# A nanobody against a colicin-like immunity protein

The site on this self-protective colicin-like immunity protein from Nocardiopsaceae posed a problem of mixed chemistry. Its helices and loops placed hydrophobic side chains beside hydroxyls and charges, so a binder had to cover the former without stranding the latter.

Target sequence: MSSAPVAPYVELCRQFVRGGMTASCFESLFLVMYKSEMRELESHYSDMAELFWAVDAYCPDPDIRDSSDLDEEQLRSAARGFVEAVQGEV

Starting nanobody: QVQLQESGGGLVQAGGSLRLSCAASGRTSGLNLIGWFRKAPGKEREFVAAIETAIDTIYYADSVKGRFAFSRDNAKNTVYLQMNSLKPEDTAVYYCVALELLSRTSRGKDYEVYWGQGTQVTVSS

Modelled complex:
Amino acid sequence: MSSAPVAPYVELCRQFVRGGMTASCFESLFLVMYKSEMRELESHYSDMAELFWAVDAYCPDPDIRDSSDLDEEQLRSAARGFVEAVQGEV
Amino acid sequence: QVQLQESGGGLVQAGGSLRLSCAASGRTSGLNLIGWFRKAPGKEREFVAAIETAIDTIYYADSVKGRFAFSRDNAKNTVYLQMNSLKPEDTAVYYCVALELLSRTSRGKDYEVYWGQGTQVTVSS
Repeated sequence: MSSAPVAPYVELCRQFVRGGMTASCFESLFLVMYKSEMRELESHYSDMAELFWAVDAYCPDPDIRDSSDLDEEQLRSAARGFVEAVQGEV
Repeated sequence: QVQLQESGGGLVQAGGSLRLSCAASGRTSGLNLIGWFRKAPGKEREFVAAIETAIDTIYYADSVKGRFAFSRDNAKNTVYLQMNSLKPEDTAVYYCVALELLSRTSRGKDYEVYWGQGTQVTVSS
């Protein structure tokens, strides 16, 4: 069982990985949660930081995106990796 | 720049219904997402329902799907959350939230998040 502070992020990632929302919706909901986070995410700090950097690097527009940016499938892969790191397989 | 005002919370018996409203004012045309989050005692703030404005698509958390219905009245800049078949587990402060993505560059994102004050929903057994 993951730490209670990260559980809402795991739930969000699971929906996105399953195809239950667009990458844009996932990005928006993640940013709402992460920017508003007022508590240290103890045991999963590095996992959260990696997921945040992936969300921050997500750019849907190939005309703007450079080699350090992520497309939708790369973002989904990062979200899947987060779930696996925190709670096991989706 | 954007203000969100919730209303419609209250006390209701299990199995009952409530309708929450969130009126948005200010610079609302640039909002990417408008929705509802909730915070129950002893739990983390969690996603409930939201609309992705660009594609007019509504999303629900699994725990409320089929019981809650999100709607929007663009003329009034107001979103609603119709909550049916309420359970004691739905007891929480419900927050209206909006996100505005100000810019997206290869170097990062500039965005603002707006929260309402919250409205208490209490479901008695």

All structures and binding outcomes were computed, and none was measured. A script chose the mutations, and each mutant was compared with the parent, the best design up to that point. Numbering runs sequentially along each chain, without an antibody scheme. Residues belong to the nanobody unless assigned to the target.

## 1. Val113Thr

Val113 in CDR3 packed against target Val32 and Lys35. In this model, threonine appeared to leave the nanobody better at binding, and the mutant became the parent. Thr113 kept both contacts, while framework Arg45 took over from Trp115 in hydrogen bonding to target Ser36. A similarly shaped but more polar side chain may have suited this partly charged surface.

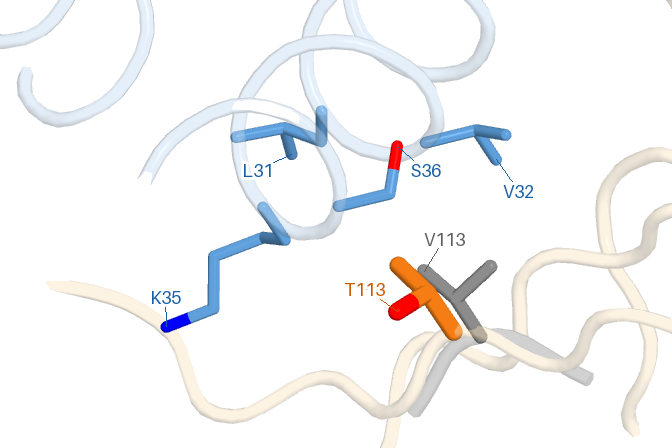
Val113Thr near target Val32, Lys35 and Ser36, with the old side chain gray, the new one orange and target residues blue. Throughout, dashed lines are the polar contacts of just the one model drawn; a bond that most other predictions lack is treated as absent in the text.

## 2. Tyr59Val, Ser106Tyr, Gly108Lys

Tyr59 in CDR2 rested on target Met21 and Cys25. In CDR3, Ser106 touched target Ile64, and Gly108 had no steady partner. The mutations appeared neutral for predicted binding, so the parent stayed. Val59 covered the same residues, suggesting that the ring was dispensable, while Tyr106 and Lys108 only grazed target Asp69 and Asp56, respectively.

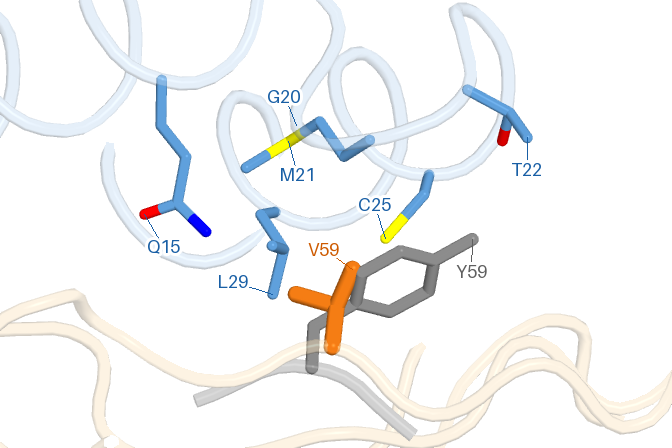
Tyr59Val beside target Met21, Thr22 and Cys25.

## 3. Tyr59Met, Arg104Lys, Thr113Gln

Besides the Tyr59 and Thr113 sites, this mutant altered Arg104 in CDR3, which formed a salt bridge with target Glu27 and a hydrogen bond to the target's Tyr58 backbone. Predicted binding was diminished. Met59 kept its packing, but Lys104 lost both polar links and Gln113 barely reached the target. Either loss could have been responsible.

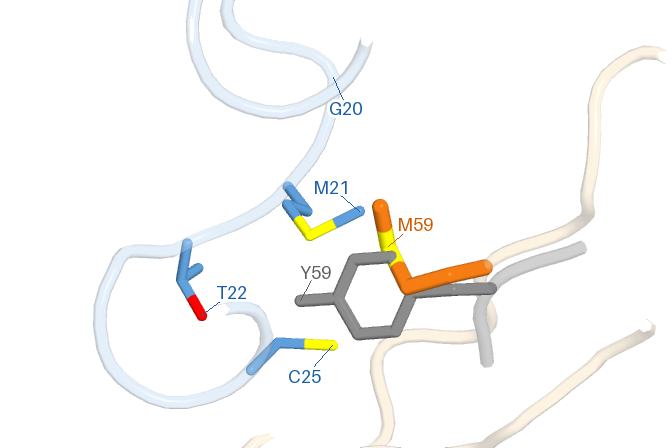
Tyr59Met beside target Gly20, Met21 and Cys25.

## 4. Glu52His, Ala98Phe, Arg104Glu

Glu52 in CDR2 hydrogen bonded to target Thr22 and Ser24, Ala98 in CDR3 brushed target Val32, and Arg104 paired with target Glu27. Modelled binding deteriorated sharply. His52 made neither hydrogen bond, Phe98 found no steady contact, and Glu104 put a negative charge near target Glu27. Repulsion and lost hydrogen bonds plausibly both contributed.

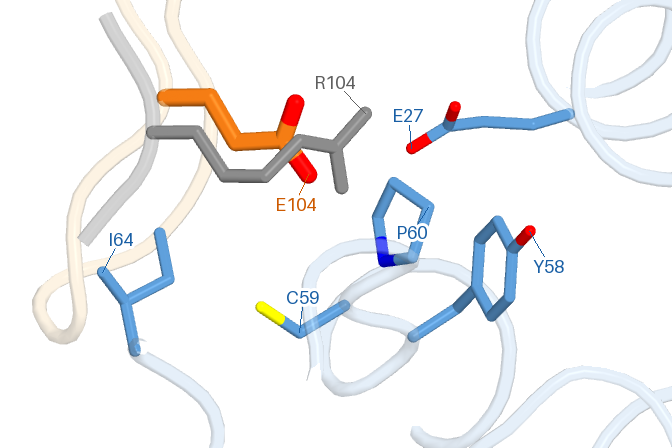
Arg104Glu near target Glu27, Tyr58 and Pro60.

## 5. Leu99Val, Tyr111Phe, Thr113Val

In CDR3, Leu99 lay against target Ser28, Leu31 and Val32, Tyr111 against target Leu31 and Lys35, and Thr113 against target Val32 and Lys35. For this variant, predicted binding declined. Val99 scarcely reached the helix, and both Phe111 and Val113 lost target Lys35. Reversing the first mutation probably explained at least part of the decline.

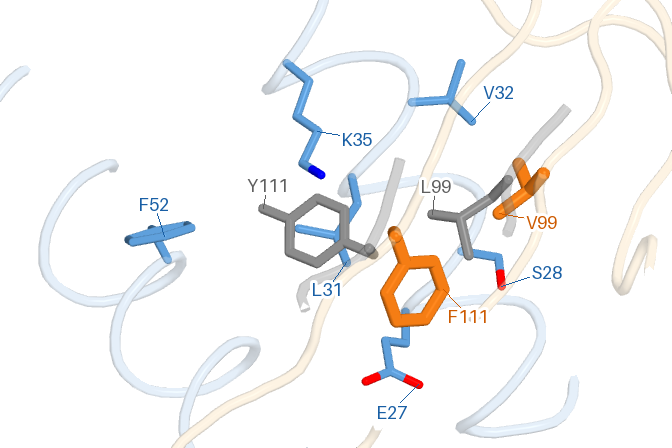
Tyr111Phe and Leu99Val near target Ser28, Leu31, Val32 and Lys35.

## 6. Tyr59Leu, Val97Asn, Ser106Ala

Tyr59 covered target Met21 and Cys25, Val97 in CDR3 met target Val32, and Ser106 touched target Ile64. The computed interface was poorer than the parent's. Leu59 and Asn97 retained their partners, while Ala106 shifted to target Ala57 and Asp69. Pressing a polar amide against a valine may have been costly, although that mutation was not isolated.

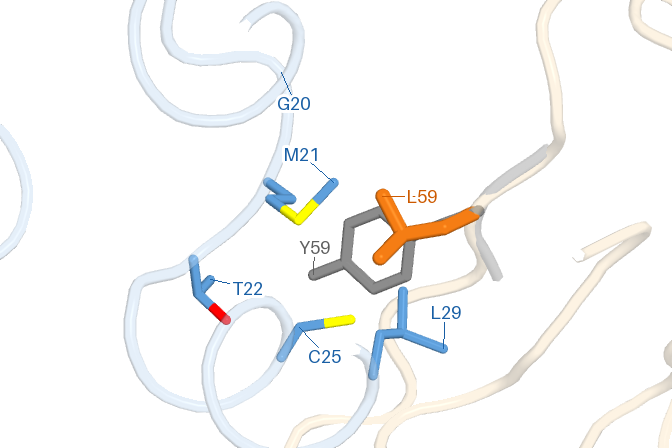
Tyr59Leu beside target Met21, Cys25 and Leu29.

## 7. Leu33Met, Ala50Pro, Tyr59Val

Leu33 in CDR1 packed on target Ser28 and Leu29, Ala50 in CDR2 skimmed target Leu29, and Tyr59 lay on target Met21 and Cys25. In the model, the mutant bound no better or worse, and it was set aside. Met33 added target Val32 and Pro50 pressed on target Leu29, but Phe47 left that leucine and Val59 lost target Cys25. Gains and losses perhaps cancelled.

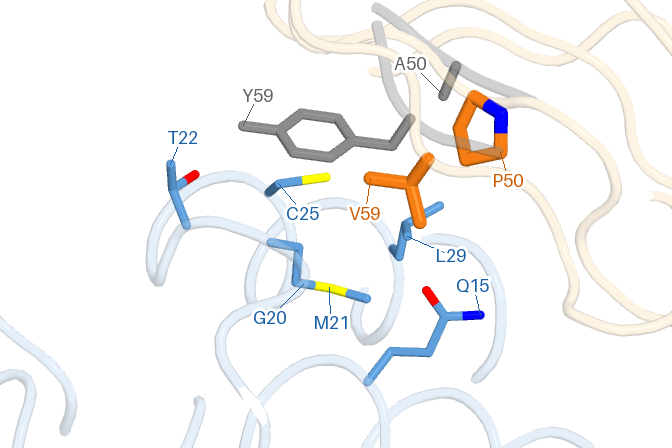
Tyr59Val and Ala50Pro near target Met21, Cys25 and Leu29.

## 8. Leu99Gln

Leu99 spanned target Ser28, Leu31 and Val32. Glutamine appeared to have little effect on predicted binding, and the parent was retained. Gln99 gave up the two hydrophobic partners but hydrogen bonded to both the side chain and backbone of target Ser28. Polar bonding apparently made up for the lost packing.

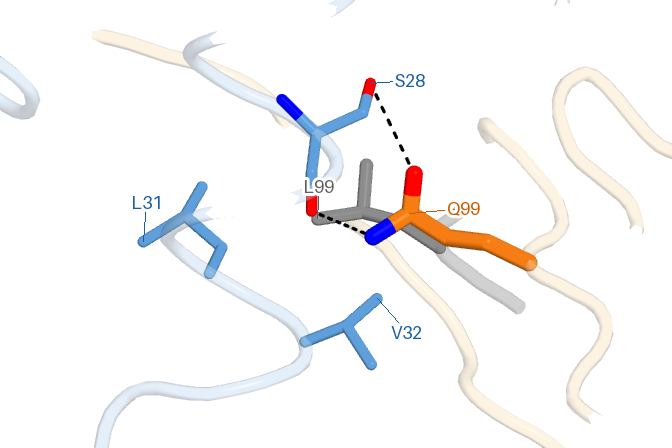
Leu99Gln beside target Ser28, Leu31 and Val32.

## 9. Glu52Asn

Glu52 hydrogen bonded to target Thr22 and Ser24 and packed on target Cys25. Computed binding was weakened by the mutation. Asn52 retained only the bond to target Ser24, and a new bond from Tyr59 to target Thr22 did not compensate. The site seemed to prefer glutamate's reach or charge.

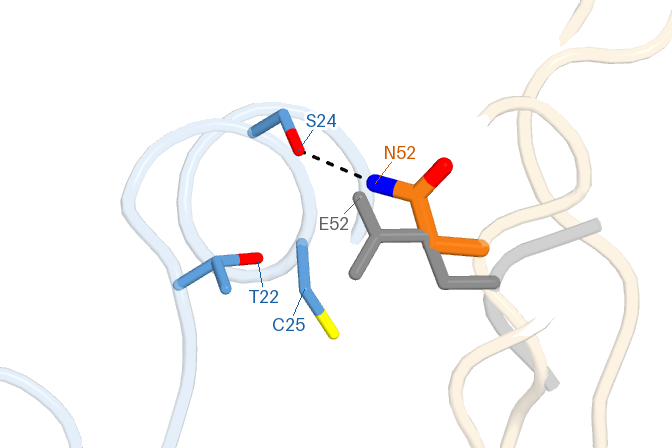
Glu52Asn near target Thr22, Ser24 and Cys25.

## 10. Leu101Arg

Leu101 in CDR3 had no steady target contact. With arginine there, predicted binding improved, and this mutant became the parent. Arg101 formed a salt bridge with target Glu27, while Arg104 lost its own bridge and its bond to the target's Tyr58 backbone. Position 101 may have offered a better approach to the carboxylate.

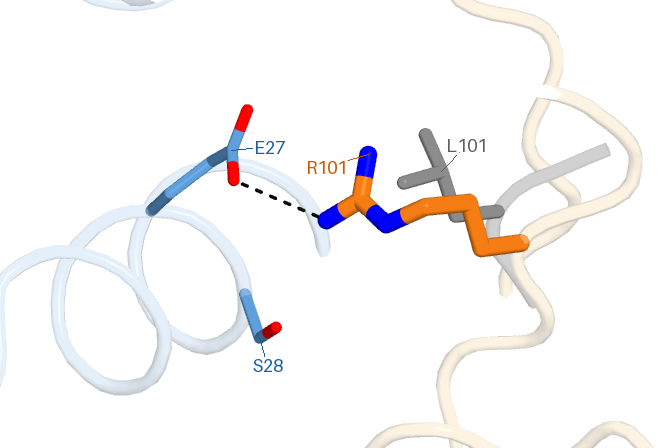
Leu101Arg beside target Glu27 and Ser28.

## 11. Arg107Thr

Arg107 in CDR3 formed a salt bridge with target Asp66. For the threonine variant, modelled binding deteriorated. Thr107 made no steady contact, and removing a positive charge near an acidic target loop was the likely cost.

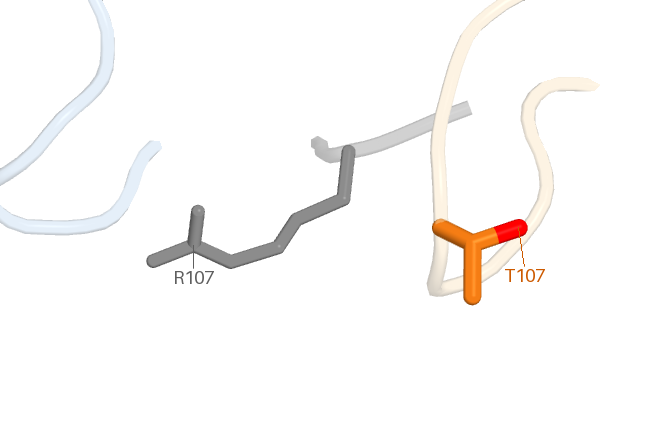
Arg107Thr, with the old nanobody laid onto the new pose and no target residue close enough to draw.

## 12. Thr113Met

Thr113 sat against target Val32 and Lys35. The computed interface with methionine was far poorer than the parent's. Met113 touched the same pair, but Leu99 lost target Leu31. The longer side chain may have disturbed nearby packing, though the contacts alone did not explain so large a drop.

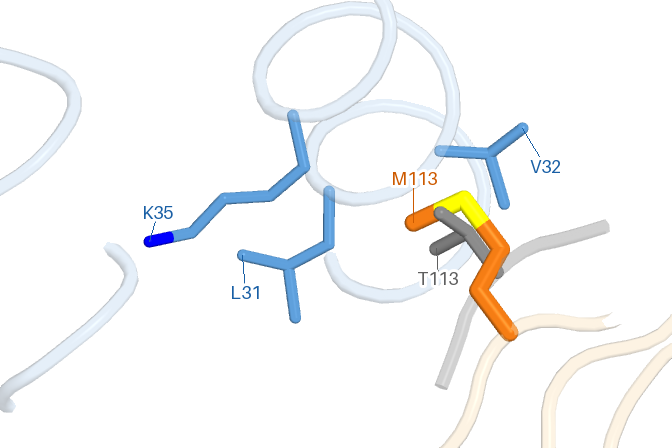
Thr113Met beside target Leu31, Val32 and Lys35.

## 13. Arg107Glu

Arg107, the partner of target Asp66, was here reversed in charge. In this model, the nanobody was left worse at binding. Like threonine, Glu107 had no steady contact, again suggesting that this acidic region favored a positive neighbor.

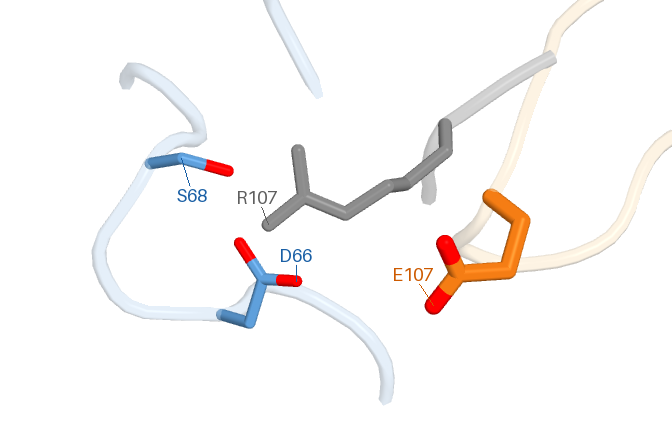
Arg107Glu near target Asp66 and Ser68.

## 14. Lys109Thr

Lys109 in CDR3 paired with target Glu27 and hydrogen bonded to the target backbone at Val55 and Tyr58. Threonine appeared to compromise predicted binding severely. Thr109 merely brushed target Asp56. A short, neutral side chain presumably could not replace an ammonium group that reached a carboxylate and backbone carbonyls at once.

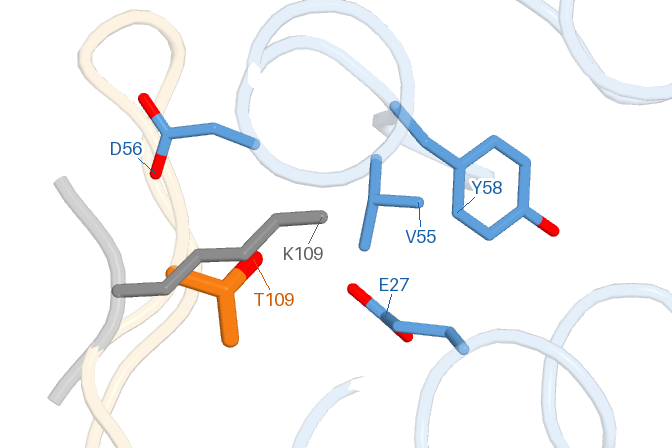
Lys109Thr near target Glu27, Val55, Asp56 and Tyr58.

## 15. Glu52Tyr

Glu52 again started with hydrogen bonds to target Thr22 and Ser24. Modelled binding was greatly diminished by tyrosine. Tyr52 packed on target Ser24 and Cys25 but made neither bond. As with histidine, a ring seemed a poor substitute for a carboxylate facing hydroxyl groups.

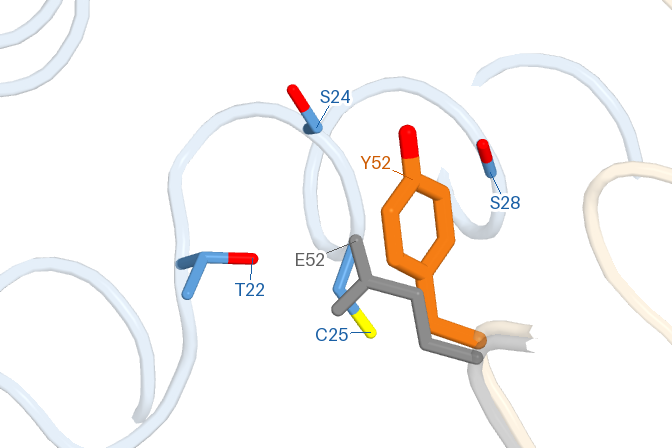
Glu52Tyr beside target Thr22, Ser24 and Cys25.

## 16. Asn32Glu, Tyr59Ser, Arg107Lys

Asn32 in CDR1 had no steady partner, Tyr59 covered target Met21 and Cys25, and Arg107 paired with target Asp66. Predicted binding improved, and all three mutations passed into the new parent. Glu32 and Ser59 touched the target only lightly, and Lys107 kept the charge without a steady salt bridge. Leu33 gained target Cys25 and Arg45 bonded to the target's Met33 backbone, while Glu52 lost its bond to target Ser24. The nanobody may have settled differently, but the contacts did not clearly explain the gain.

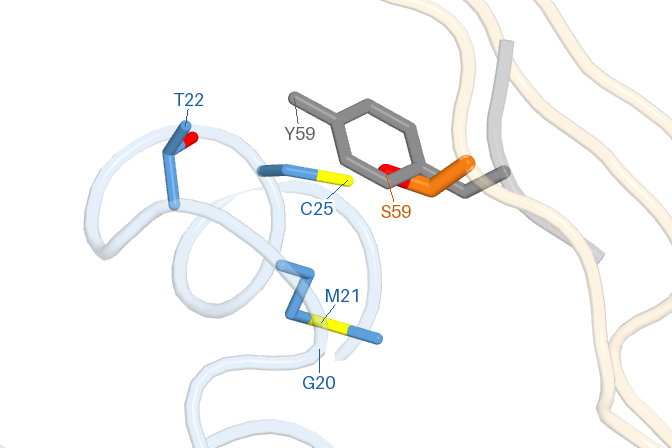
Tyr59Ser near target Gly20, Met21 and Cys25.

## 17. Leu33Tyr

Leu33 now packed on target Cys25, Ser28 and Leu29. For the tyrosine variant, computed binding fell steeply. Tyr33 hydrogen bonded to the target's Ser24 backbone but lost target Leu29, and Glu52 stopped packing on target Thr22. The rigid ring probably crowded a space that had accommodated leucine and methionine.

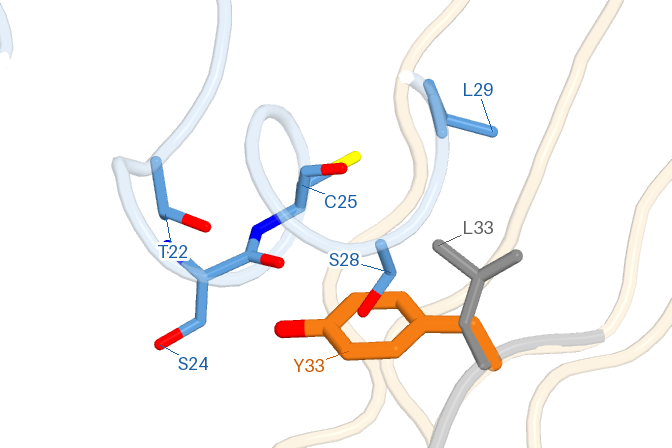
Leu33Tyr among target Ser24, Cys25, Ser28 and Leu29.

## 18. Glu52Trp, Leu99Ala, Arg101Asp

Glu52 bonded to target Thr22, Leu99 packed on target Ser28 and Leu31, and Arg101 paired with target Glu27. The predicted interface was much poorer than the parent's. Trp52 packed without hydrogen bonding, Ala99 hardly touched the helix, and Asp101 had no steady partner. Any of these losses could have contributed, and a new salt bridge from Lys107 to target Asp66 did not offset them.

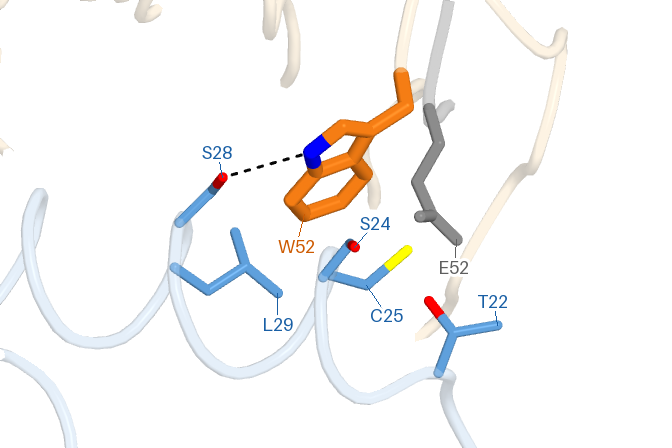
Glu52Trp beside target Thr22, Ser24, Cys25 and Ser28.

## 19. Leu33Tyr, Glu52Tyr, Thr105Ser

Leu33 and Glu52 both touched target Cys25, while Thr105 in CDR3 had no steady contact. In the model, this combination left the nanobody far worse at binding. No reliable pose emerged, so contacts could not be assigned. Each tyrosine had been damaging alone, making them likelier causes than the serine.

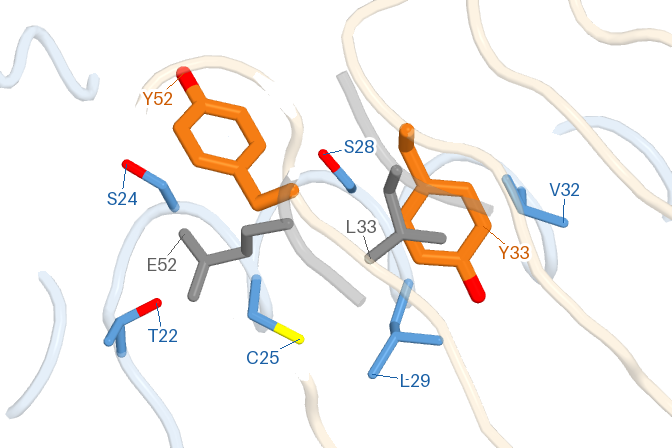
Leu33Tyr and Glu52Tyr near target Thr22, Ser24, Cys25 and Leu29.

## What the target wants

The best design was mutant 16, carrying Asn32Glu, Tyr59Ser, Leu101Arg, Arg107Lys and Val113Thr. It had a confidently modelled interface and was predicted to bind far better than the starting nanobody.

Final nanobody: QVQLQESGGGLVQAGGSLRLSCAASGRTSGLELIGWFRKAPGKEREFVAAIETAIDTISYADSVKGRFAFSRDNAKNTVYLQMNSLKPEDTAVYYCVALERLSRTSKGKDYETYWGQGTQVTVSS

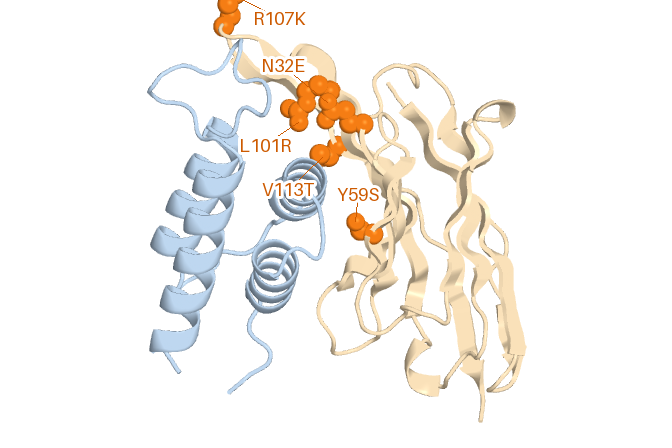
The final complex, with the target pale blue, the nanobody pale orange and side chains that differ from the start as orange spheres.

The predictions favored positive charge facing the target's acidic residues. Lys109, Arg101 and Arg104 all paired with target Glu27 in the final model, and Lys109 also bonded to the target backbone. Position 107 seemed to prefer a basic residue even without a steady salt bridge. Near target Thr22, glutamate at 52 fared better than every replacement tried.

Along the target helix from Cys25 to Ser36, the predictions favored a close fit, with leucine at 33 and compact threonine at 113. Position 99 accepted either leucine for packing or glutamine for hydrogen bonding, while nearby position 59 needed no ring. Phe37, Arg45, Phe47 and Trp115 in the framework also held this helix but were never varied.

The modelled results argued against rings at 33 and 52, long side chains at 113, shortening Lys109, and acidic residues at 101, 104 or 107, although the evidence against acids at 101 and 104 came only from combined mutations.